The target is a DUF2007 domain-containing protein from an Armatimonadota bacterium.

Target sequence: MEEDVCGQGENLVVVFRAPDEFTANIVRGLLVGEDIPVVIESRQVAMYDGALTMGEGFWGNLVVPEQYAAAAKEIIRVYQEKQPIEPDD

Starting nanobody, numbered sequentially along the chain: DVQLVESGGGVVQPGGSLRLSCVASGYTFFYLNFGWYRQAPGKEREKVAHITFLGRTDYADSAKGRFTISRDESKNTVYLQMNSLRPEDTAAYYCRAYLNYLGLDYWGQGTLVTVSS

Computed backbone of the complex, before any changes:
Amino acid sequence: MEEDVCGQGENLVVVFRAPDEFTANIVRGLLVGEDIPVVIESRQVAMYDGALTMGEGFWGNLVVPEQYAAAAKEIIRVYQEKQPIEPDD
Amino acid sequence: DVQLVESGGGVVQPGGSLRLSCVASGYTFFYLNFGWYRQAPGKEREKVAHITFLGRTDYADSAKGRFTISRDESKNTVYLQMNSLRPEDTAAYYCRAYLNYLGLDYWGQGTLVTVSS
């Protein structure tokens, strides 16, 4: 019988380094839309350390169980390739 | 804010075909997920078809092999091609656009499909 215990005791893999909360939630929504379990590991502590203005640090990581990493990365690649974000309008 | 406008509904005979359109406006289309739902009189609303940002599709068992969902990003439009229509397909058909973690969940007002002899 196949076990359905996911996310517990499994390796979690970072699939996306989000530059801000808005982008993190877009990508999380895309992954959830494909039925991929995803967790955000916020890096707000790093932003608090007082050196963040120099680094333009990332906001946080999106992590998934290893078995979903390939699917998640494909979704993220398509998102990044289609992203027409231009600040001129 | 996204507005969804469905069209293409009508009255057809069994075995006929219709193509429903859902035009989205007021938002960047490319990263929303879209679905078609239907509600027959006296029944709960049910999913018919779903298309993801990636273009992957999923269908309710009742629609498999007969219905095709597609998206055209250049026209901000999602289609539902319905073939081999049956009387049990009679319902109001609704377009949905959503992205869960930004609180984006939009519905159109629906288009009526009637399949009758």

None of these binders has been made or assayed, so all structures and outcomes are computed predictions.

The first candidate carries Y31I in CDR1, L54M in CDR2, and L99H and N100A in CDR3. The old residues have no assignable contacts, because the starting nanobody cannot be placed reliably on the target. The candidate ranks higher and becomes the parent sequence, the base for further substitutions until something outranks it.

Binder I31 now rests on target I26 and Y79. M54 lies against target E34, I75 and V78, with a backbone hydrogen bond to E34. H99 touches target I26 and G29 and hydrogen-bonds to the I26 backbone, while A100 finds no steady partner. Nonpolar packing combined with directional hydrogen bonds probably settles the pose, though no single substitution can take the credit.

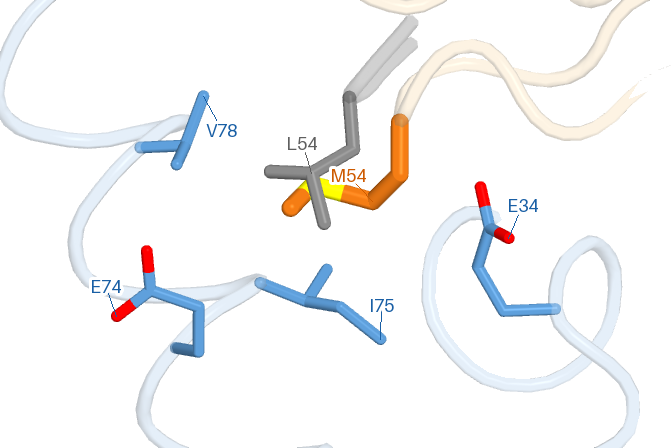
L54M beside target E34, E74, I75 and V78, with the old side chain gray, the new one orange and target residues blue. Only one of the repeated predictions is pictured each time, with dashes for its possible hydrogen bonds; the discussion ignores those that don't recur across predictions.

Next come T28D and Y101G. Binder T28, in CDR1, has no lasting contact, whereas Y101, in CDR3, covers target N25, R28, G29 and V32. Predicted affinity rises, and both substitutions are kept. D28 also stays off the target, and G101 only grazes target N25 and G29. Losing contacts can therefore accompany an improvement, perhaps because glycine lets the loop fit the helix with less strain.

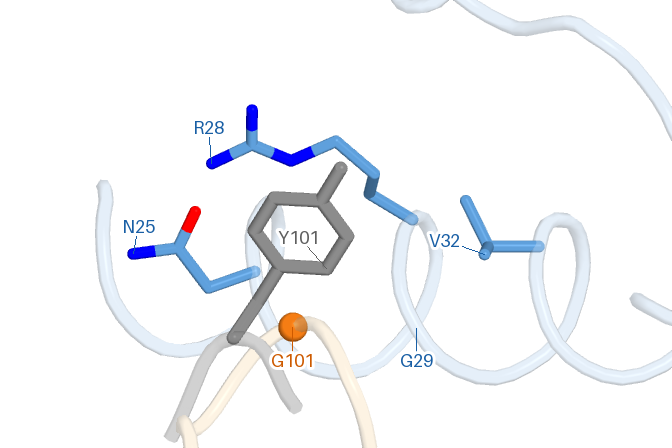
Y101G with target N25, R28, G29 and V32.

F30I and N33Q both alter CDR1, where F30 lies against target Y79, K82 and P84, and N33 just reaches target G33. This candidate is more likely to bind, by the model, and becomes the parent sequence. I30 retains only the K82 contact, but Q33 now sits against G33. Glutamine's extra methylene may help it reach the helix surface that a glycine leaves exposed.

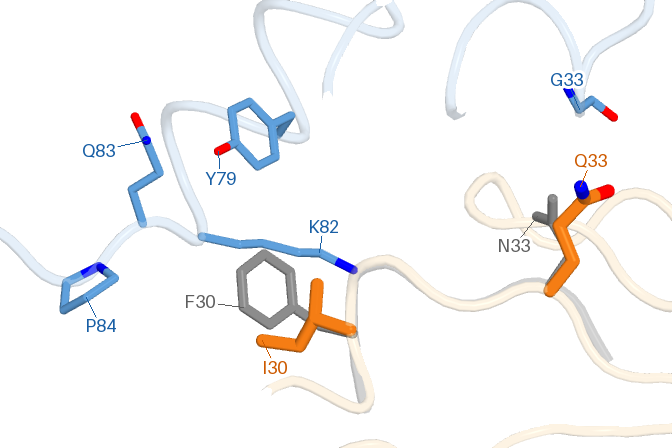
F30I and N33Q with target G33, Y79, K82, Q83 and P84.

I31F and M54H put rings in place of the isoleucine on target I26 and Y79 and the methionine on target E34, I75 and V78. The candidate ranks far lower and is dropped. No reliable pose emerges, so the idea that rigid rings fit these sites poorly is only an inference.

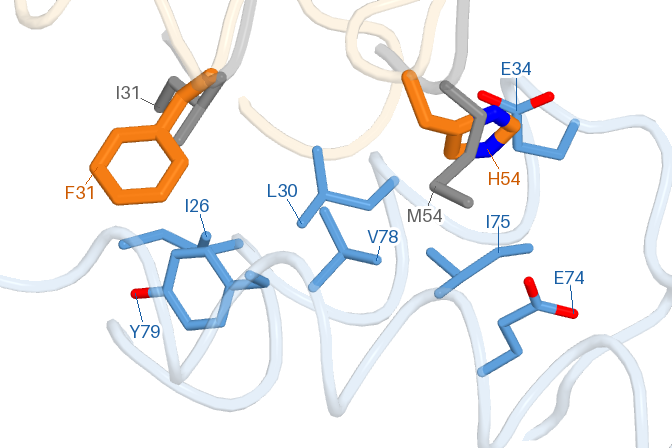
M54H and I31F, laid onto the parent's pose, with target I26, L30, E34, E74, I75, V78 and Y79.

I31W and M54F replace the same two residues, starting from the same contacts. Predicted affinity falls steeply, and again the binder cannot be placed with confidence. Both new side chains are hydrophobic, which suggests that size or shape matters at one site or both.

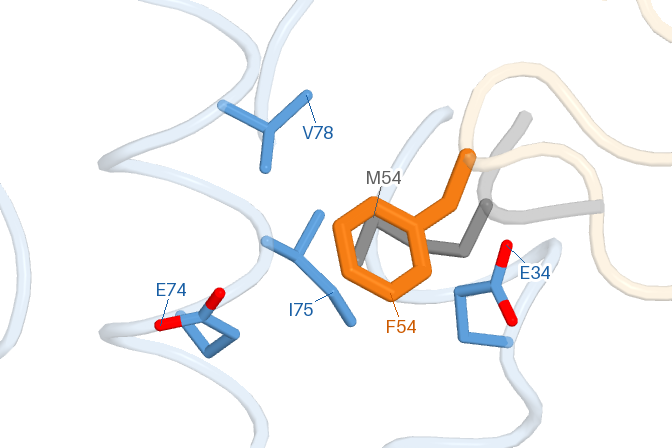
M54F beside target E34, E74, I75 and V78.

L32F in CDR1 and Y98M in CDR3 change residues with no steady hold on the target. The candidate ranks higher, and both substitutions enter the parent sequence. Neither new residue makes a steady contact either, although packing against target Y79 shifts from binder I31 to I30. The contacts do not explain the gain, which may come from altered support for the loops.

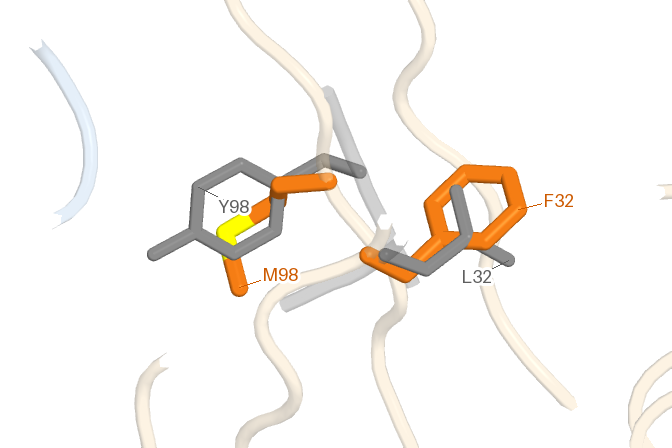
L32F and Y98M, with no target residue near enough to draw.

The next candidate combines I30F, I31L, M54L and L102M. In the parent, I30 contacts target Y79 and K82, and I31 brushes target I26, L30 and Y79. M54 occupies its site on target E34, I75 and V78, while L102, in CDR3, covers target F22, N25 and I26. Binding is much less likely, by the model, so the parent stands.

L31 packs more fully and F30 trades target Y79 for Q83, but L54 loses target V78 and M102 loses target N25. Binder F53 and E73 also stop packing against target K82. These scattered losses plausibly outweigh the local gain.

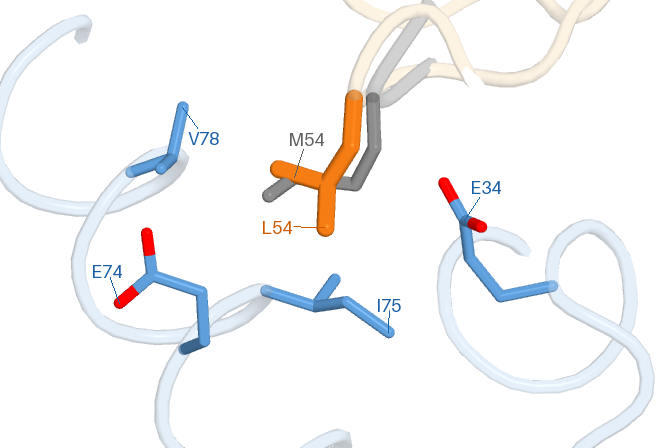
M54L with target E34, E74, I75 and V78.

F53Y comes with L102S. Binder F53, in CDR2, nestles among target L30, I75, V78, Y79 and K82, and L102 sits on the patch around target F22. Predicted affinity falls sharply. Y53 keeps most of the ring's contacts and adds a hydrogen bond to the target Y79 backbone, but loses K82. S102 has no steady contact, and binder I30 leaves Y79. The new bond apparently cannot repay the lost nonpolar packing.

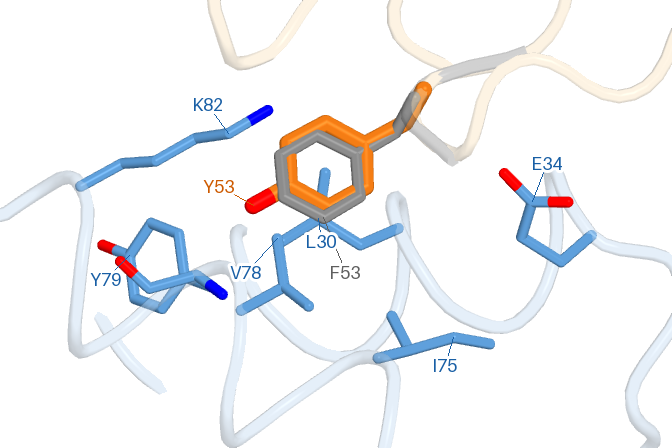
F53Y among target L30, E34, I75, V78, Y79 and K82.

I31F and R56Y replace the lightly engaged I31 and a CDR2 arginine that forms salt bridges with target E34 and D35. The pair ranks far below the parent. F31 rests on target Y79, but Y56 merely skims E34, and packing is lost between binder I30 and Y79 and between binder E73 and target K82. Removing the positive charge beside two carboxylates is a likely cost.

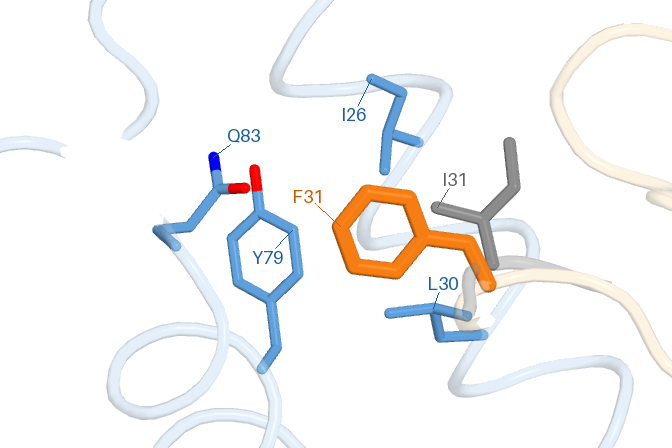
I31F with target I26, L30, Y79 and Q83.

I30V, H99R, G101R and L102I arrive together. Binder I30 touches target Y79 and K82, H99 hydrogen-bonds to the target I26 backbone, G101 has a backbone hydrogen bond to target R28, and L102 covers the target's F22 patch. The candidate is far less likely to bind, by the model. Both hydrogen bonds disappear, V30 keeps only K82, and I102 disengages. R101 reaches target V32 but brings its charge close to R28, so repulsion may compound a poor CDR3 fit.

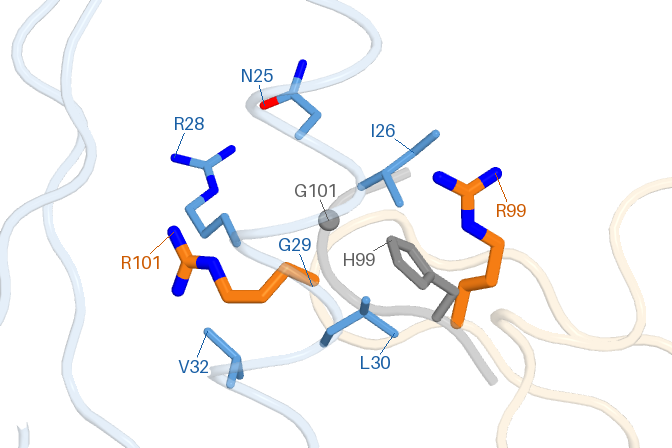
H99R and G101R with target N25, I26, R28, G29, L30 and V32.

G101F and L102F place neighboring rings where the parent bonds to target R28 and covers target F22, N25 and I26. A large fall in predicted affinity follows. F101 touches N25 without the R28 bond, F102 has no stable partner, and binder H99 loses target G29. The loop probably cannot seat this much bulk against the helix.

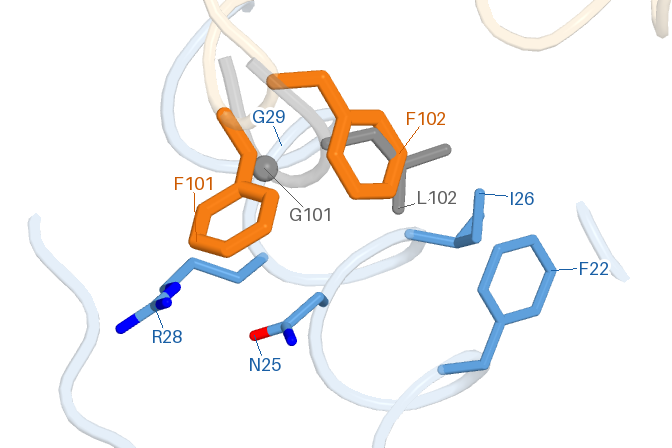
G101F and L102F with target F22, N25, I26, R28 and G29.

M54L and G101Y restore two starting residues, replacing the methionine that reaches target V78 and the glycine bonded to target R28. This candidate ranks much lower. L54 keeps target E34 and I75 but again misses V78, while Y101 covers target N25, R28, G29 and V32 without the backbone bond. Methionine's reach, glycine's backbone freedom, or both seem to count for more than the ring's broad contact.

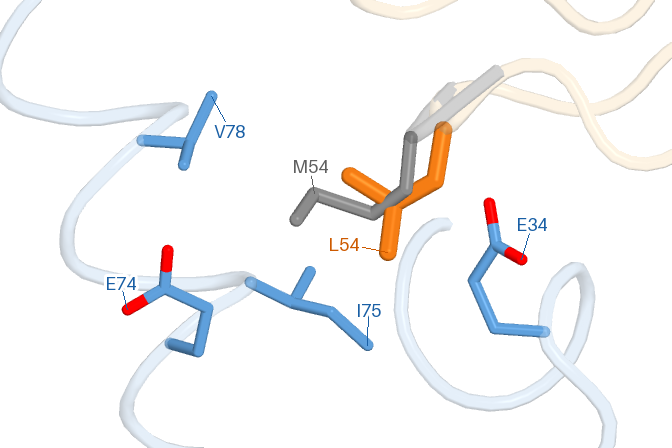
M54L next to target E34, E74, I75 and V78.

I31L and G101V change the residue brushing target I26, L30 and Y79 and the glycine at target R28. By the model, binding becomes far less likely. L31 settles on target L30 and Y79 and V101 on I26, but the R28 bond goes, and binder H99 loses its hydrogen bond and packing. A branched side chain at 101 may dislodge nearby parts of CDR3.

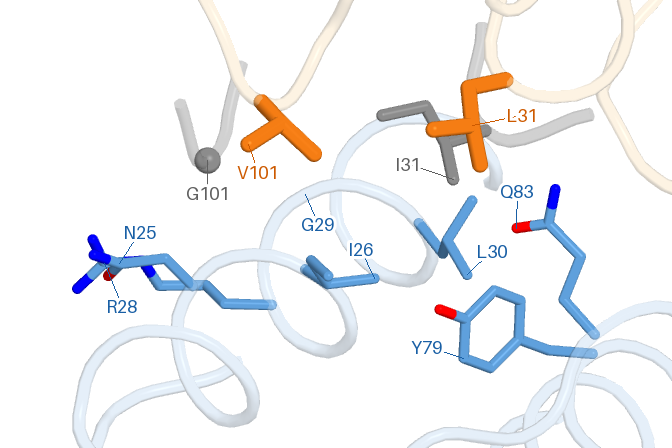
I31L and G101V with target N25, I26, R28, G29, L30, Y79 and Q83.

I31R and L102E introduce charges where I31 lightly meets nonpolar target residues and L102 lies on target F22, N25 and I26. Predicted affinity falls a long way. R31 leans on target I26 and Y79, E102 retains only I26, and binder F53 loses target K82. Neither charge gains a salt bridge, so the cost of shedding water probably goes unpaid.

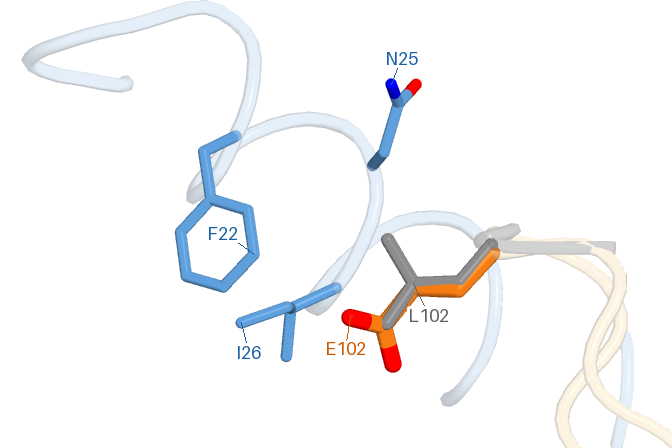
L102E with target F22, N25 and I26.

T52R and R56N move an arginine within CDR2. Binder T52 touches and hydrogen-bonds to target E34, and R56 pairs with both E34 and D35. The result ranks far lower. R52 forms a salt bridge with D35 but only packs against E34, which N56 hardly reaches. This suggests that a nearby positive charge cannot stand in for well-placed polar bonds to E34.

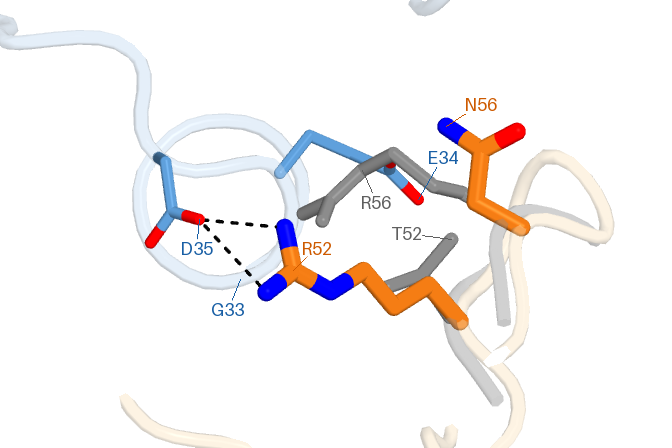
T52R and R56N with target G33, E34 and D35.

Y27L, F53G, G101P and L102I span all three CDRs. Binder Y27 grazes target F22, F53 fills the site around target L30 and I75, G101 bonds to target R28, and L102 covers the F22 patch. The candidate is much less likely to bind, by the model, and has no dependable pose. Removing the F53 ring and stiffening CDR3 with proline are plausible causes, but they cannot be separated.

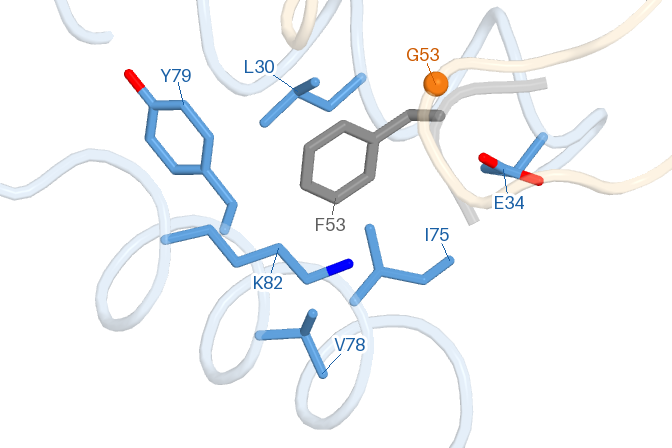
F53G among target L30, E34, I75, V78, Y79 and K82.

I31L is next paired with G101Q. In the parent, binder I31 skims target I26, L30 and Y79, and G101 makes its backbone hydrogen bond to target R28. The candidate ranks far lower. L31 rests on target I26 and Q101 on target N25, but the R28 bond is gone, as is the bond from binder H99 to the I26 backbone. Binder I30 and E73 also stop packing against target Y79 and K82, respectively. Like the nonpolar side chains tried at 101, a flexible polar one fails to keep the R28 bond, which suggests that the loop relies on glycine's small size or backbone freedom.

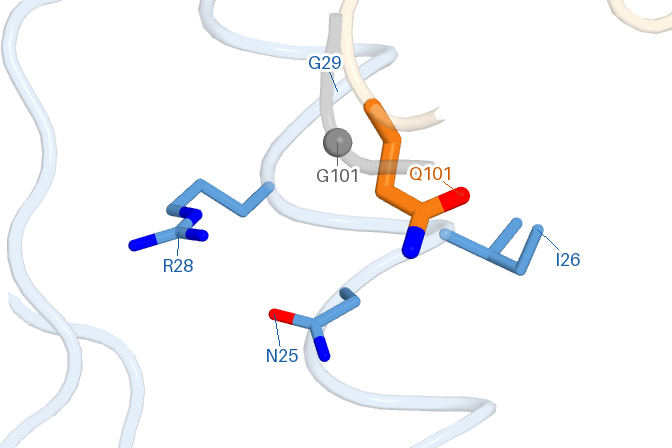
G101Q with target N25, I26, R28 and G29.

F53R and G101I replace the ring among target L30, I75, V78, Y79 and K82 and the glycine bonded to target R28. Predicted affinity falls greatly, and no trustworthy pose remains to inspect. A charge in a largely nonpolar site and a branched residue in place of glycine could each disturb the fit.

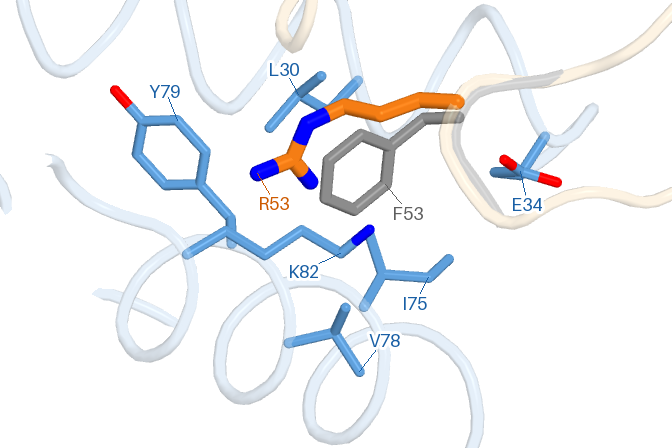
F53R, laid onto the parent's pose, with target L30, E34, I75, V78, Y79 and K82.

The best design overall is the parent sequence completed by L32F and Y98M, which also carries T28D, F30I, Y31I, N33Q, L54M, L99H, N100A and Y101G. It ranks far above the start, and its interface is predicted with confidence.

Final sequence: DVQLVESGGGVVQPGGSLRLSCVASGYDFIIFQFGWYRQAPGKEREKVAHITFMGRTDYADSAKGRFTISRDESKNTVYLQMNSLRPEDTAAYYCRAMHAGLGLDYWGQGTLVTVSS

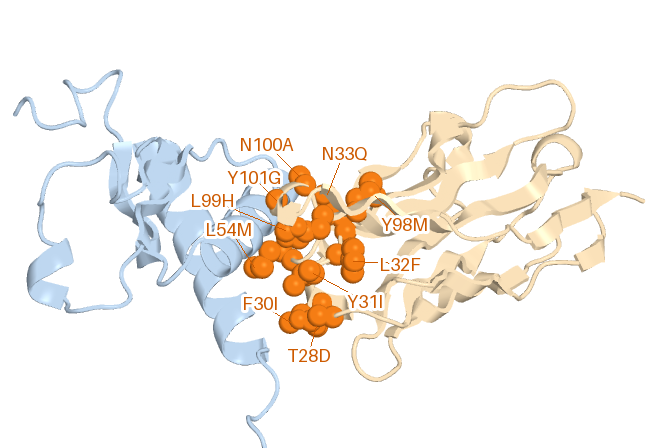
The final complex, with the target pale blue, the binder pale orange and side chains that differ from the start as orange spheres.

The predictions favor a binder that covers the target's nonpolar helix surfaces and gives its acidic edge polar partners. In CDR2, that means phenylalanine at 53 against target L30, I75, V78, Y79 and K82, and a flexible methionine at 54 that reaches V78. Both make backbone hydrogen bonds to target E34, supported by a hydrogen bond from binder T52 and salt bridges from R56 to E34 and D35. Around this core, binder I30 covers target Y79 and K82, Q33 meets target G33, and framework E73 forms a salt bridge with K82.

In CDR3, the predictions favor histidine at 99 for the target I26 backbone, a small alanine at 100 against target V32, glycine at 101 for the backbone bond to target R28, and leucine at 102 on target F22, N25 and I26. They disfavor rings at 31 and 54, any of the side chains tried at 101, polar or differently shaped residues at 102, replacing F53, and stripping target E34 of its partners. Because every candidate changes several residues at once, each preference is an inference from combinations.